Q: The target is the outer membrane lipoprotein Blc from Citrobacter freundii: CSSPTPPKGVTVVNNFDAKRYLGTWYEIARFDHRFERGLDKVTATYSLRDDGGINVINKGYNPDREMWQKTEGKAYFTGDPSTAALKVSFFGPFYGGYNVIALDREYRHALVCGPDRDYLWILSRTPTISDEMKQQMLAIATREGFEVNKLIWVKQPGA

The starting nanobody, numbered sequentially like the target, is: EVQLVESGGGVVQPGGSLRLSCAASGFSLSTHSVYWYRQAAGIERELIASIRADRPPSYVDSVKGRFTISRDNSENTMYLQMNSLRAEDTGLYYCTARPVFITGNPRENPDYWGQGTLVTVSS

Predicted structure:
Amino acid sequence: CSSPTPPKGVTVVNNFDAKRYLGTWYEIARFDHRFERGLDKVTATYSLRDDGGINVINKGYNPDREMWQKTEGKAYFTGDPSTAALKVSFFGPFYGGYNVIALDREYRHALVCGPDRDYLWILSRTPTISDEMKQQMLAIATREGFEVNKLIWVKQPGA
Amino acid sequence: EVQLVESGGGVVQPGGSLRLSCAASGFSLSTHSVYWYRQAAGIERELIASIRADRPPSYVDSVKGRFTISRDNSENTMYLQMNSLRAEDTGLYYCTARPVFITGNPRENPDYWGQGTLVTVSS
Repeated sequence: CSSPTPPKGVTVVNNFDAKRYLGTWYEIARFDHRFERGLDKVTATYSLRDDGGINVINKGYNPDREMWQKTEGKAYFTGDPSTAALKVSFFGPFYGGYNVIALDREYRHALVCGPDRDYLWILSRTPTISDEMKQQMLAIATREGFEVNKLIWVKQPGA
Repeated sequence: EVQLVESGGGVVQPGGSLRLSCAASGFSLSTHSVYWYRQAAGIERELIASIRADRPPSYVDSVKGRFTISRDNSENTMYLQMNSLRAEDTGLYYCTARPVFITGNPRENPDYWGQGTLVTVSS
């Protein structure tokens, strides 16, 4: 019955306002894993559930098959909703960690990690980000112990 | 030690120009949103110009077209170019910087303020 926890030594955003985080985020970069390997134009869309959790809709385009993929899941805070540490399930009772470790003050850029340092995402409200924002997020990820050279940069519209 | 130090103030005739500088030490300005405030005698501080994150500069109506905020990250300095100065521009000018990103580290940089530089536009 234990919930997933953030990686040891990782700081998670506090004073988090979940309502401001809702809506669609473009995946700018990722550490690549089988569940999204080869996908472009990846987005995640978050909305409120009646039970207090968050609906998750992940979409990605497979250019080799010329097909869109869509996965639906649910997320719940593992503790106080003001701490951006969540658990997400796409299949049955199995949950993985979702931790916002950096977020700009306007909720337009987010750095997210999974249950360990092999899972990292750079998210943005827009399909492209400035070089300045990119460098700031990479510096934060490096400080938090992530190997940023492993990032795959996702093809997005206008990129 | 963390500091913001304003300079470039002085006495100028109406219609003249001044360039204010705000040098940062102890932290990198490139990771911060930057702001200029002014304070006339007996009045509360007024935000007049800002560069928030990677957004374009923003100005209060009374200074639009006359003032330009900028920054030089290689010099760790922000600037305010003030043209067409008027008597009502007289006051203490303060710079401030606020981190762009929020993390869970409680020791992340707080808002920083300078001590002010005086601009006097003699009528």

A: All structures and mutation effects here are computed predictions, not measurements.

Q: Is the mutant with F to N at position 101 and I to V at position 102 predicted to bind better, worse or the same as the starting nanobody?

A: Far worse. Originally, F101 in CDR3 nestles among the target's A102, L103, D104, H109, M133, Q136, M137 and I140, while I102 pairs backbones with target L103. The mutant has no reliable placement. Small, polar asparagine probably suits that largely hydrophobic pocket poorly, though the mutations are not separated.

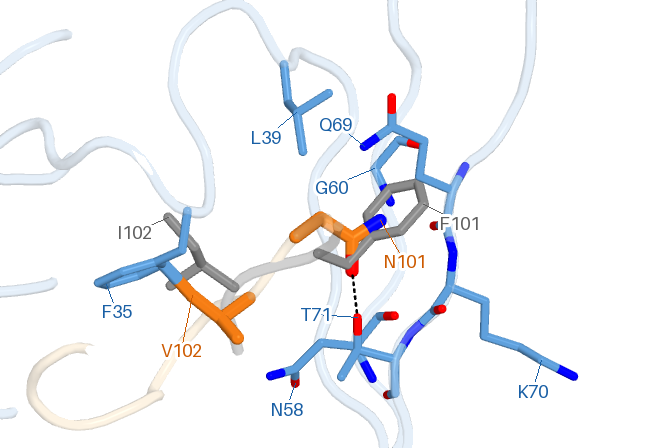
F to N at 101 and I to V at 102, overlaid with old side chains gray, new ones orange and target residues, including F35, L39 and K70, blue. The close-ups each come from a single predicted structure, whose polar contacts are dashed; the text goes by what most predictions agree on, which may be fewer bonds.

Q: Is D to E at position 54, with I to T at position 102, expected to bind worse?

A: Yes, far worse. D54 in CDR2 originally hydrogen-bonds to target S130 and touches M133, and I102 rests against target R105. No dependable complex emerges, so contacts cannot show which mutation is responsible.

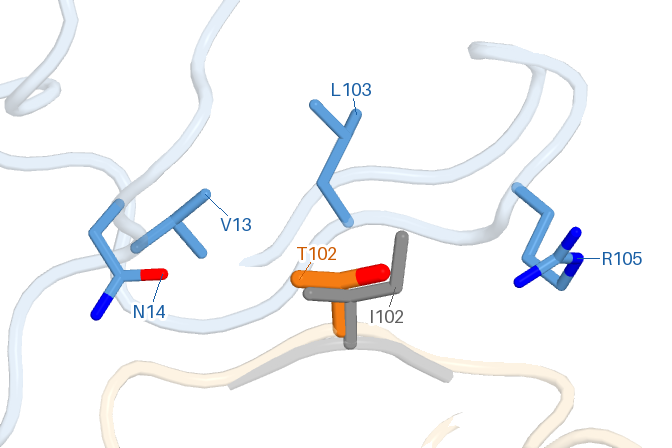
I to T at 102, with target V13, N14, L103 and R105.

Q: Is it correct that F to I at position 101 outperforms the starting design in predicted binding?

A: No, it underperforms badly, with no convincing binding arrangement. Isoleucine is hydrophobic too, so the pocket seems to need the size or flat shape of the aromatic ring.

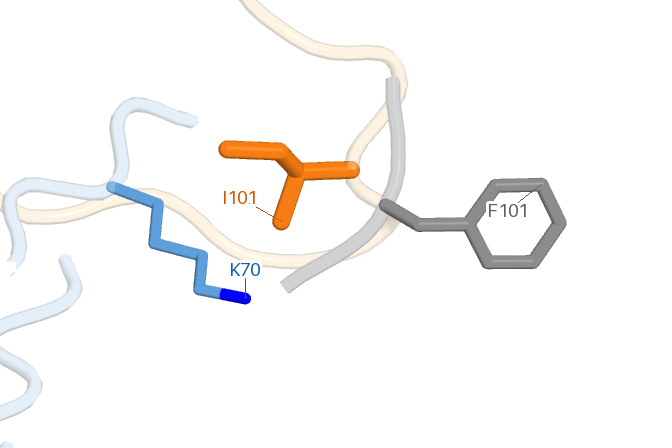
F to I at 101, overlaid, with target K70.

Q: Does V to I at position 100, with I to T at position 102, reduce predicted affinity?

A: No, it raises it, and this mutant becomes the current lead. I100 keeps valine's backbone bond to target R105 and its contact with M133. T102 keeps isoleucine's contacts, and its hydroxyl adds a hydrogen bond to the backbone of target L103. That bond or the larger side chain at 100 could explain the gain.

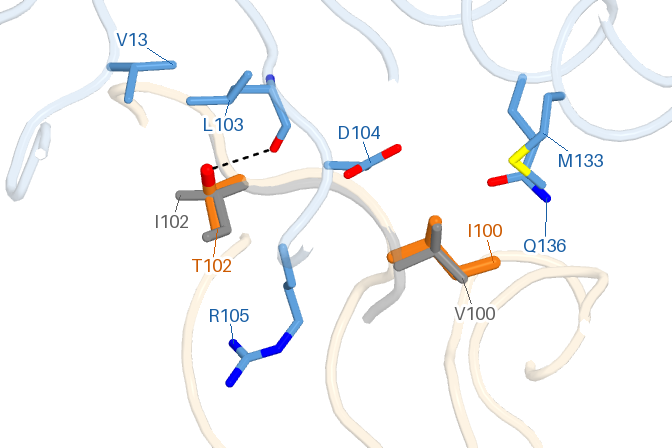
V to I at 100 and I to T at 102, with target L103, R105 and M133.

Q: Is modelled binding gained or reduced with T to A at position 31?

A: Probably reduced, so the current lead stays. T31 in CDR1 leans on target Q136, which the shorter alanine hardly reaches. Binder F101 also loses Q136, and new bonds to target R108 and N14 apparently do not compensate.

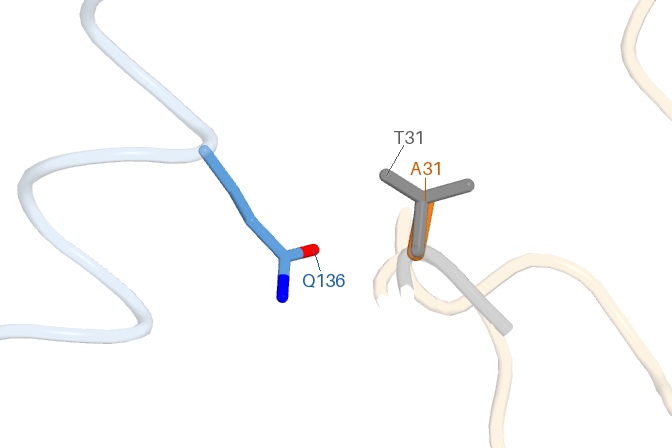
T to A at 31, with target Q136.

Q: Is I to T at position 100, with E to D at position 108, predicted to be better, worse or the same?

A: Worse. T100 retains its contacts with target R105 and M133, and D108 retains the salt bridge to target R143. The cost may lie elsewhere: binder R55 loses its salt bridge to target E106, binder S30 and T102 each lose a hydrogen bond, and D54 nears the target's like-charged E132.

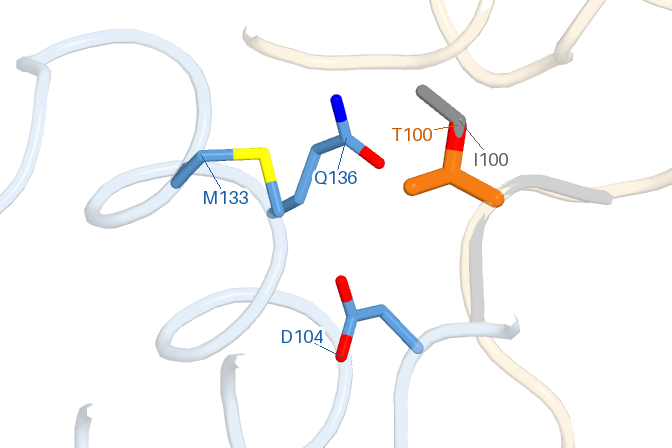
I to T at 100, with target D104, M133 and Q136.

Q: Is T to S at position 31, with I to N at position 100, expected to bind worse?

A: Yes, much worse. The current lead sets T31 against target Q136 and I100 against target M133, whereas this mutant cannot be placed with confidence. Polar asparagine beside methionine is a plausible cause, but serine may contribute.

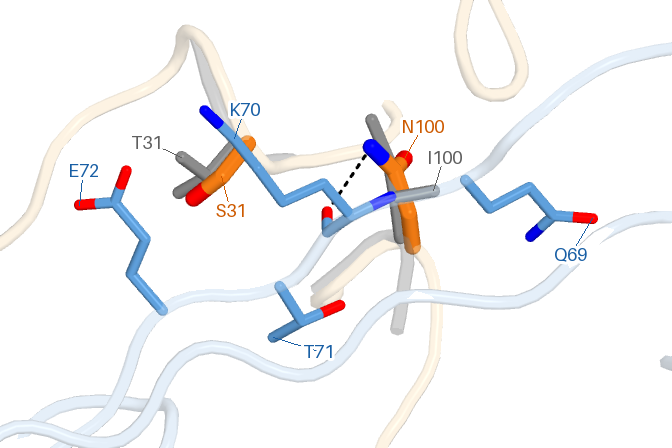
T to S at 31 and I to N at 100, overlaid, with target Q69 through E72.

Q: Does I to T at position 100, with G to S at position 104, outperform the current lead?

A: No, predicted binding is on par. T100 holds the backbone bond to target R105 but loses M133. Binder residue 104 goes from grazing the target's T11 to N14 loop to grazing R143. New bonds from framework residues R71 and N73 to target E132 may offset the losses, which include T102's extra hydrogen bond. Neither mutation is kept.

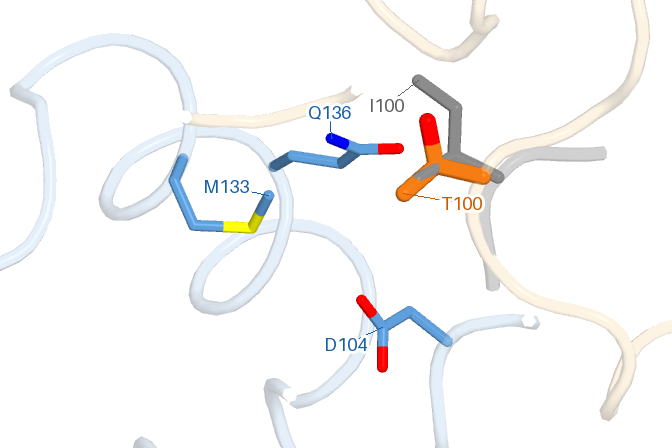
I to T at 100, with target D104, M133 and Q136.

Q: Does I to L at position 100 reduce computed affinity?

A: Yes, sharply, leaving no trustworthy pose. Isoleucine, valine and threonine all support the backbone bond to target R105, and all branch at the beta carbon, which favors an extended backbone. Leucine branches farther out and may fit that geometry poorly.

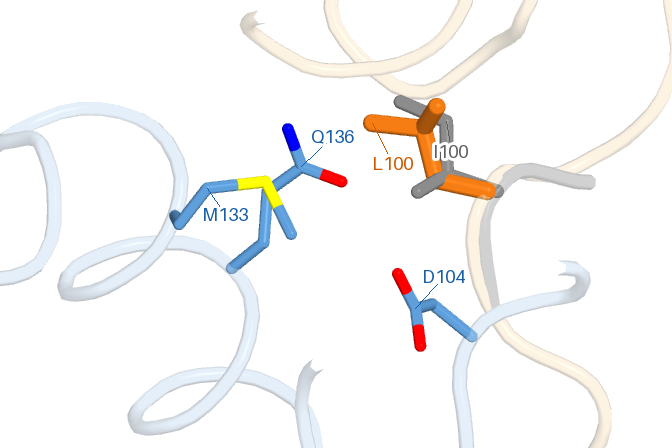
I to L at 100, with target D104, M133 and Q136.

Q: Is predicted binding gained or reduced with E to D at position 108 alone?

A: Gained, and D108 joins the current lead. Both acids form a salt bridge with target R143, so the contacts do not explain the gain; perhaps the shorter side chain sacrifices less flexibility. This suggests that threonine at 100 was the burden when the two were paired.

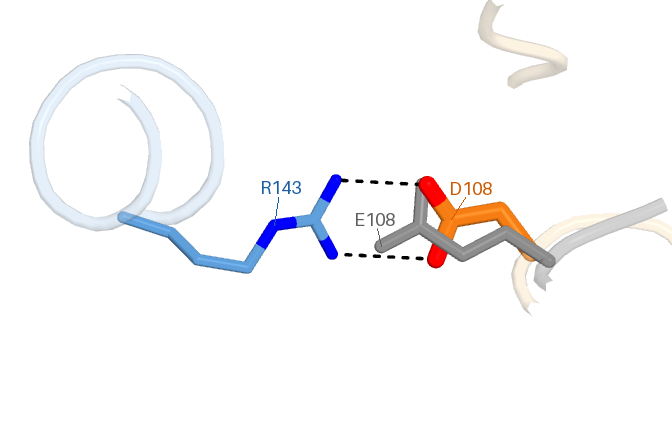
E to D at 108, with target R143.

Q: Is T to N at position 31, with P to Y at position 110, better, worse or the same?

A: Slightly better in the prediction, and both carry forward. N31 still lies against target Q136, while neither proline nor tyrosine at 110 makes lasting target contact. Elsewhere, binder A53, D54 and N109 gain contacts with target M133, S130 and R105, respectively. Either mutation could be subtly resettling the loops.

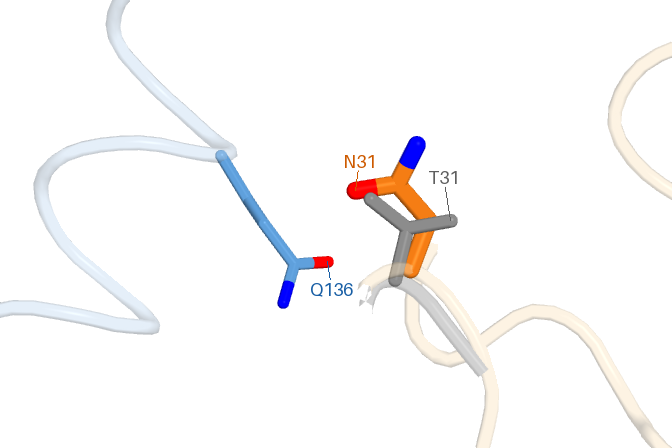
T to N at 31, with target Q136.

Q: Is D to E at position 54 alone expected to bind worse?

A: Yes, worse. In the current lead, D54 forms a salt bridge with target R108. Glutamate loses it, though it still reaches target S130 and M133. Binder A53 and I100 also slip off M133, suggesting that the extra length disturbs nearby packing.

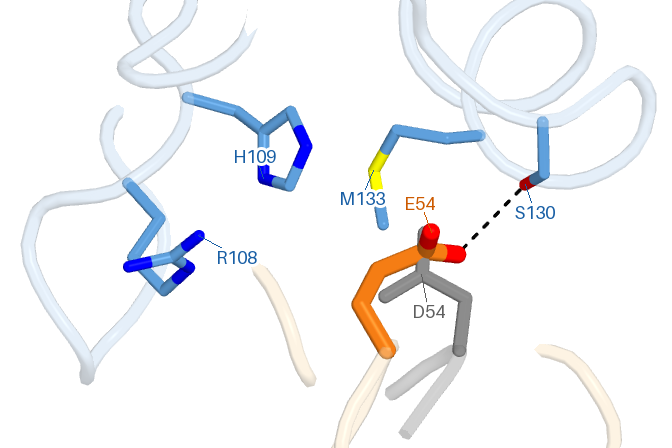
D to E at 54, with target R108, H109, S130 and M133.

Q: Is it correct that D to Q at position 108 outperforms the current lead?

A: No, it is predicted to underperform by a wide margin. The salt bridge to target R143 becomes a hydrogen bond from a neutral side chain, and binder A53, D54 and F101 each lose some packing. The negative charge appears important.

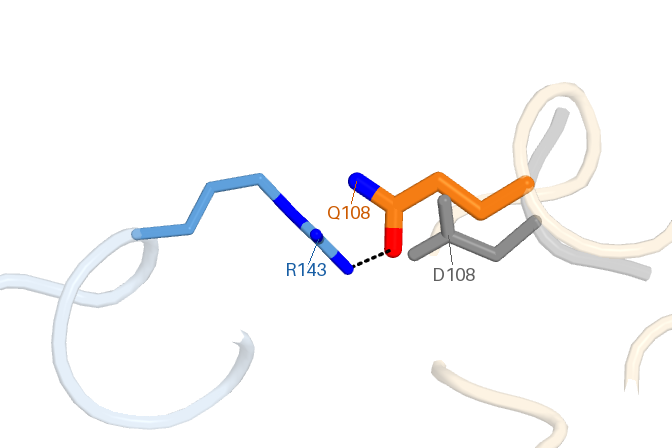
D to Q at 108, with target R143.

Q: Does G to L at position 104 reduce modelled affinity?

A: Yes, greatly. The binder's glycine only brushes the target's T11 to N14 loop and I101, and with leucine no reliable complex appears. There may be too little room, or CDR3 may need a flexible backbone here.

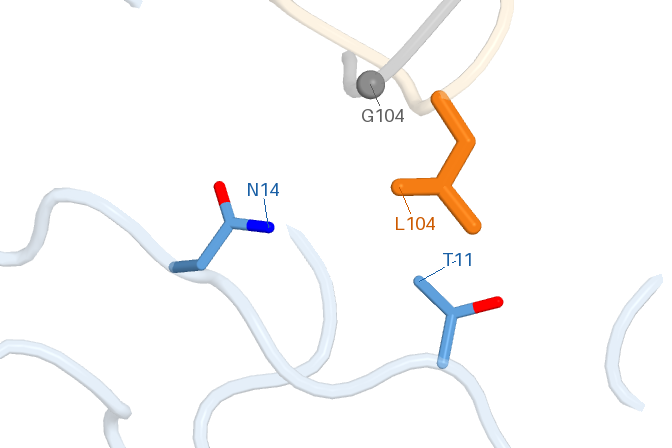
G to L at 104, overlaid, with target T11 and N14.

Q: Is binding gained or reduced with A to P at position 53 and D to E at position 54?

A: Neither; the prediction is about unchanged, and the current lead stays. P53 touches target M133 as alanine does. E54 lacks the salt bridge to target R108 but adds a hydrogen bond to the backbone of S130. Since glutamate alone fares worse, proline seems to compensate, perhaps by shaping CDR2.

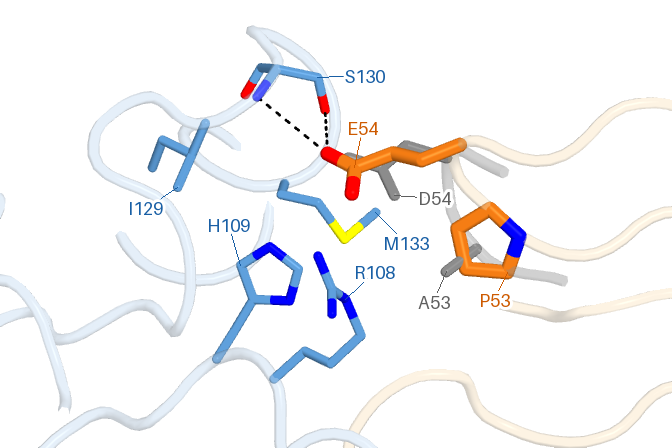
A to P at 53 and D to E at 54, with target R108, S130 and M133.

Q: Is G to F at position 104 predicted to be better, worse or the same?

A: Far worse. Glycine fits beside the target's T11 to N14 loop, but phenylalanine, like leucine, leaves the binder without a credible placement. Small serine is tolerated in a double mutant, so bulk is the likely problem.

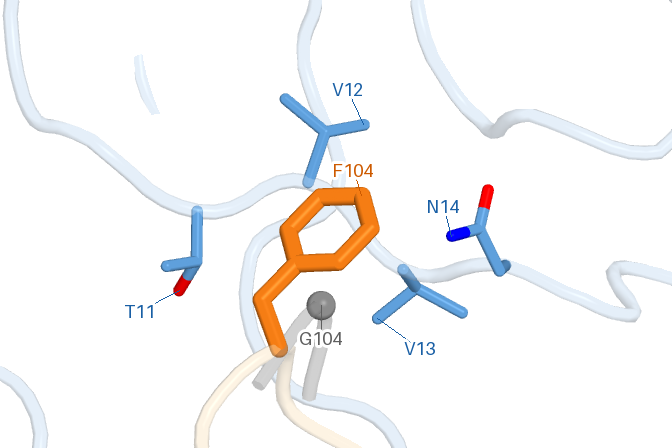
G to F at 104, with target T11 through N14.

Q: Which design comes out best overall?

A: The current lead, which is predicted to bind far better than the start, with moderate confidence in its interface. It carries T to N at 31, V to I at 100, I to T at 102, E to D at 108 and P to Y at 110: EVQLVESGGGVVQPGGSLRLSCAASGFSLSNHSVYWYRQAAGIERELIASIRADRPPSYVDSVKGRFTISRDNSENTMYLQMNSLRAEDTGLYYCTARPIFTTGNPRDNYDYWGQGTLVTVSS

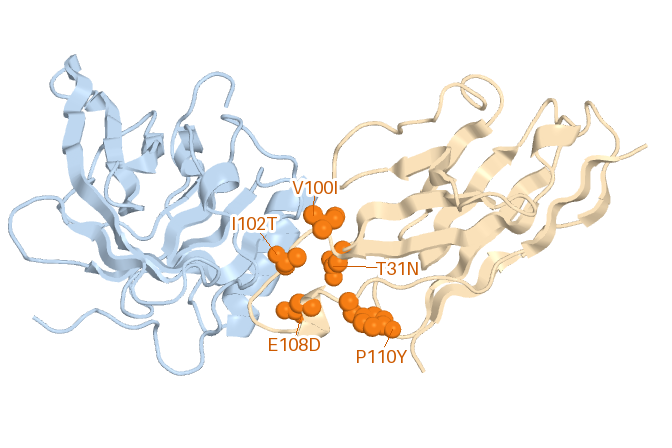
The final complex, with the target pale blue, the binder pale orange and the mutated side chains as orange spheres.

Q: What does this target want from a binder?

A: The predictions favor a CDR3 that pairs backbones with target L103 and R105 and puts an aromatic ring, F101, into the pocket beside target M133, M137 and I140. The best flanking pair is a hydrophobic, beta-branched isoleucine at 100 and a hydrogen-bonding threonine at 102. Short acids at binder positions 54 and 108 suit target R108 and R143, respectively, and position 31 probably needs enough side chain to reach target Q136.

They disfavor losing the ring at 101, leucine and possibly asparagine at 100, bulk at 104, a neutral amide at 108, and glutamate at 54 without proline at 53.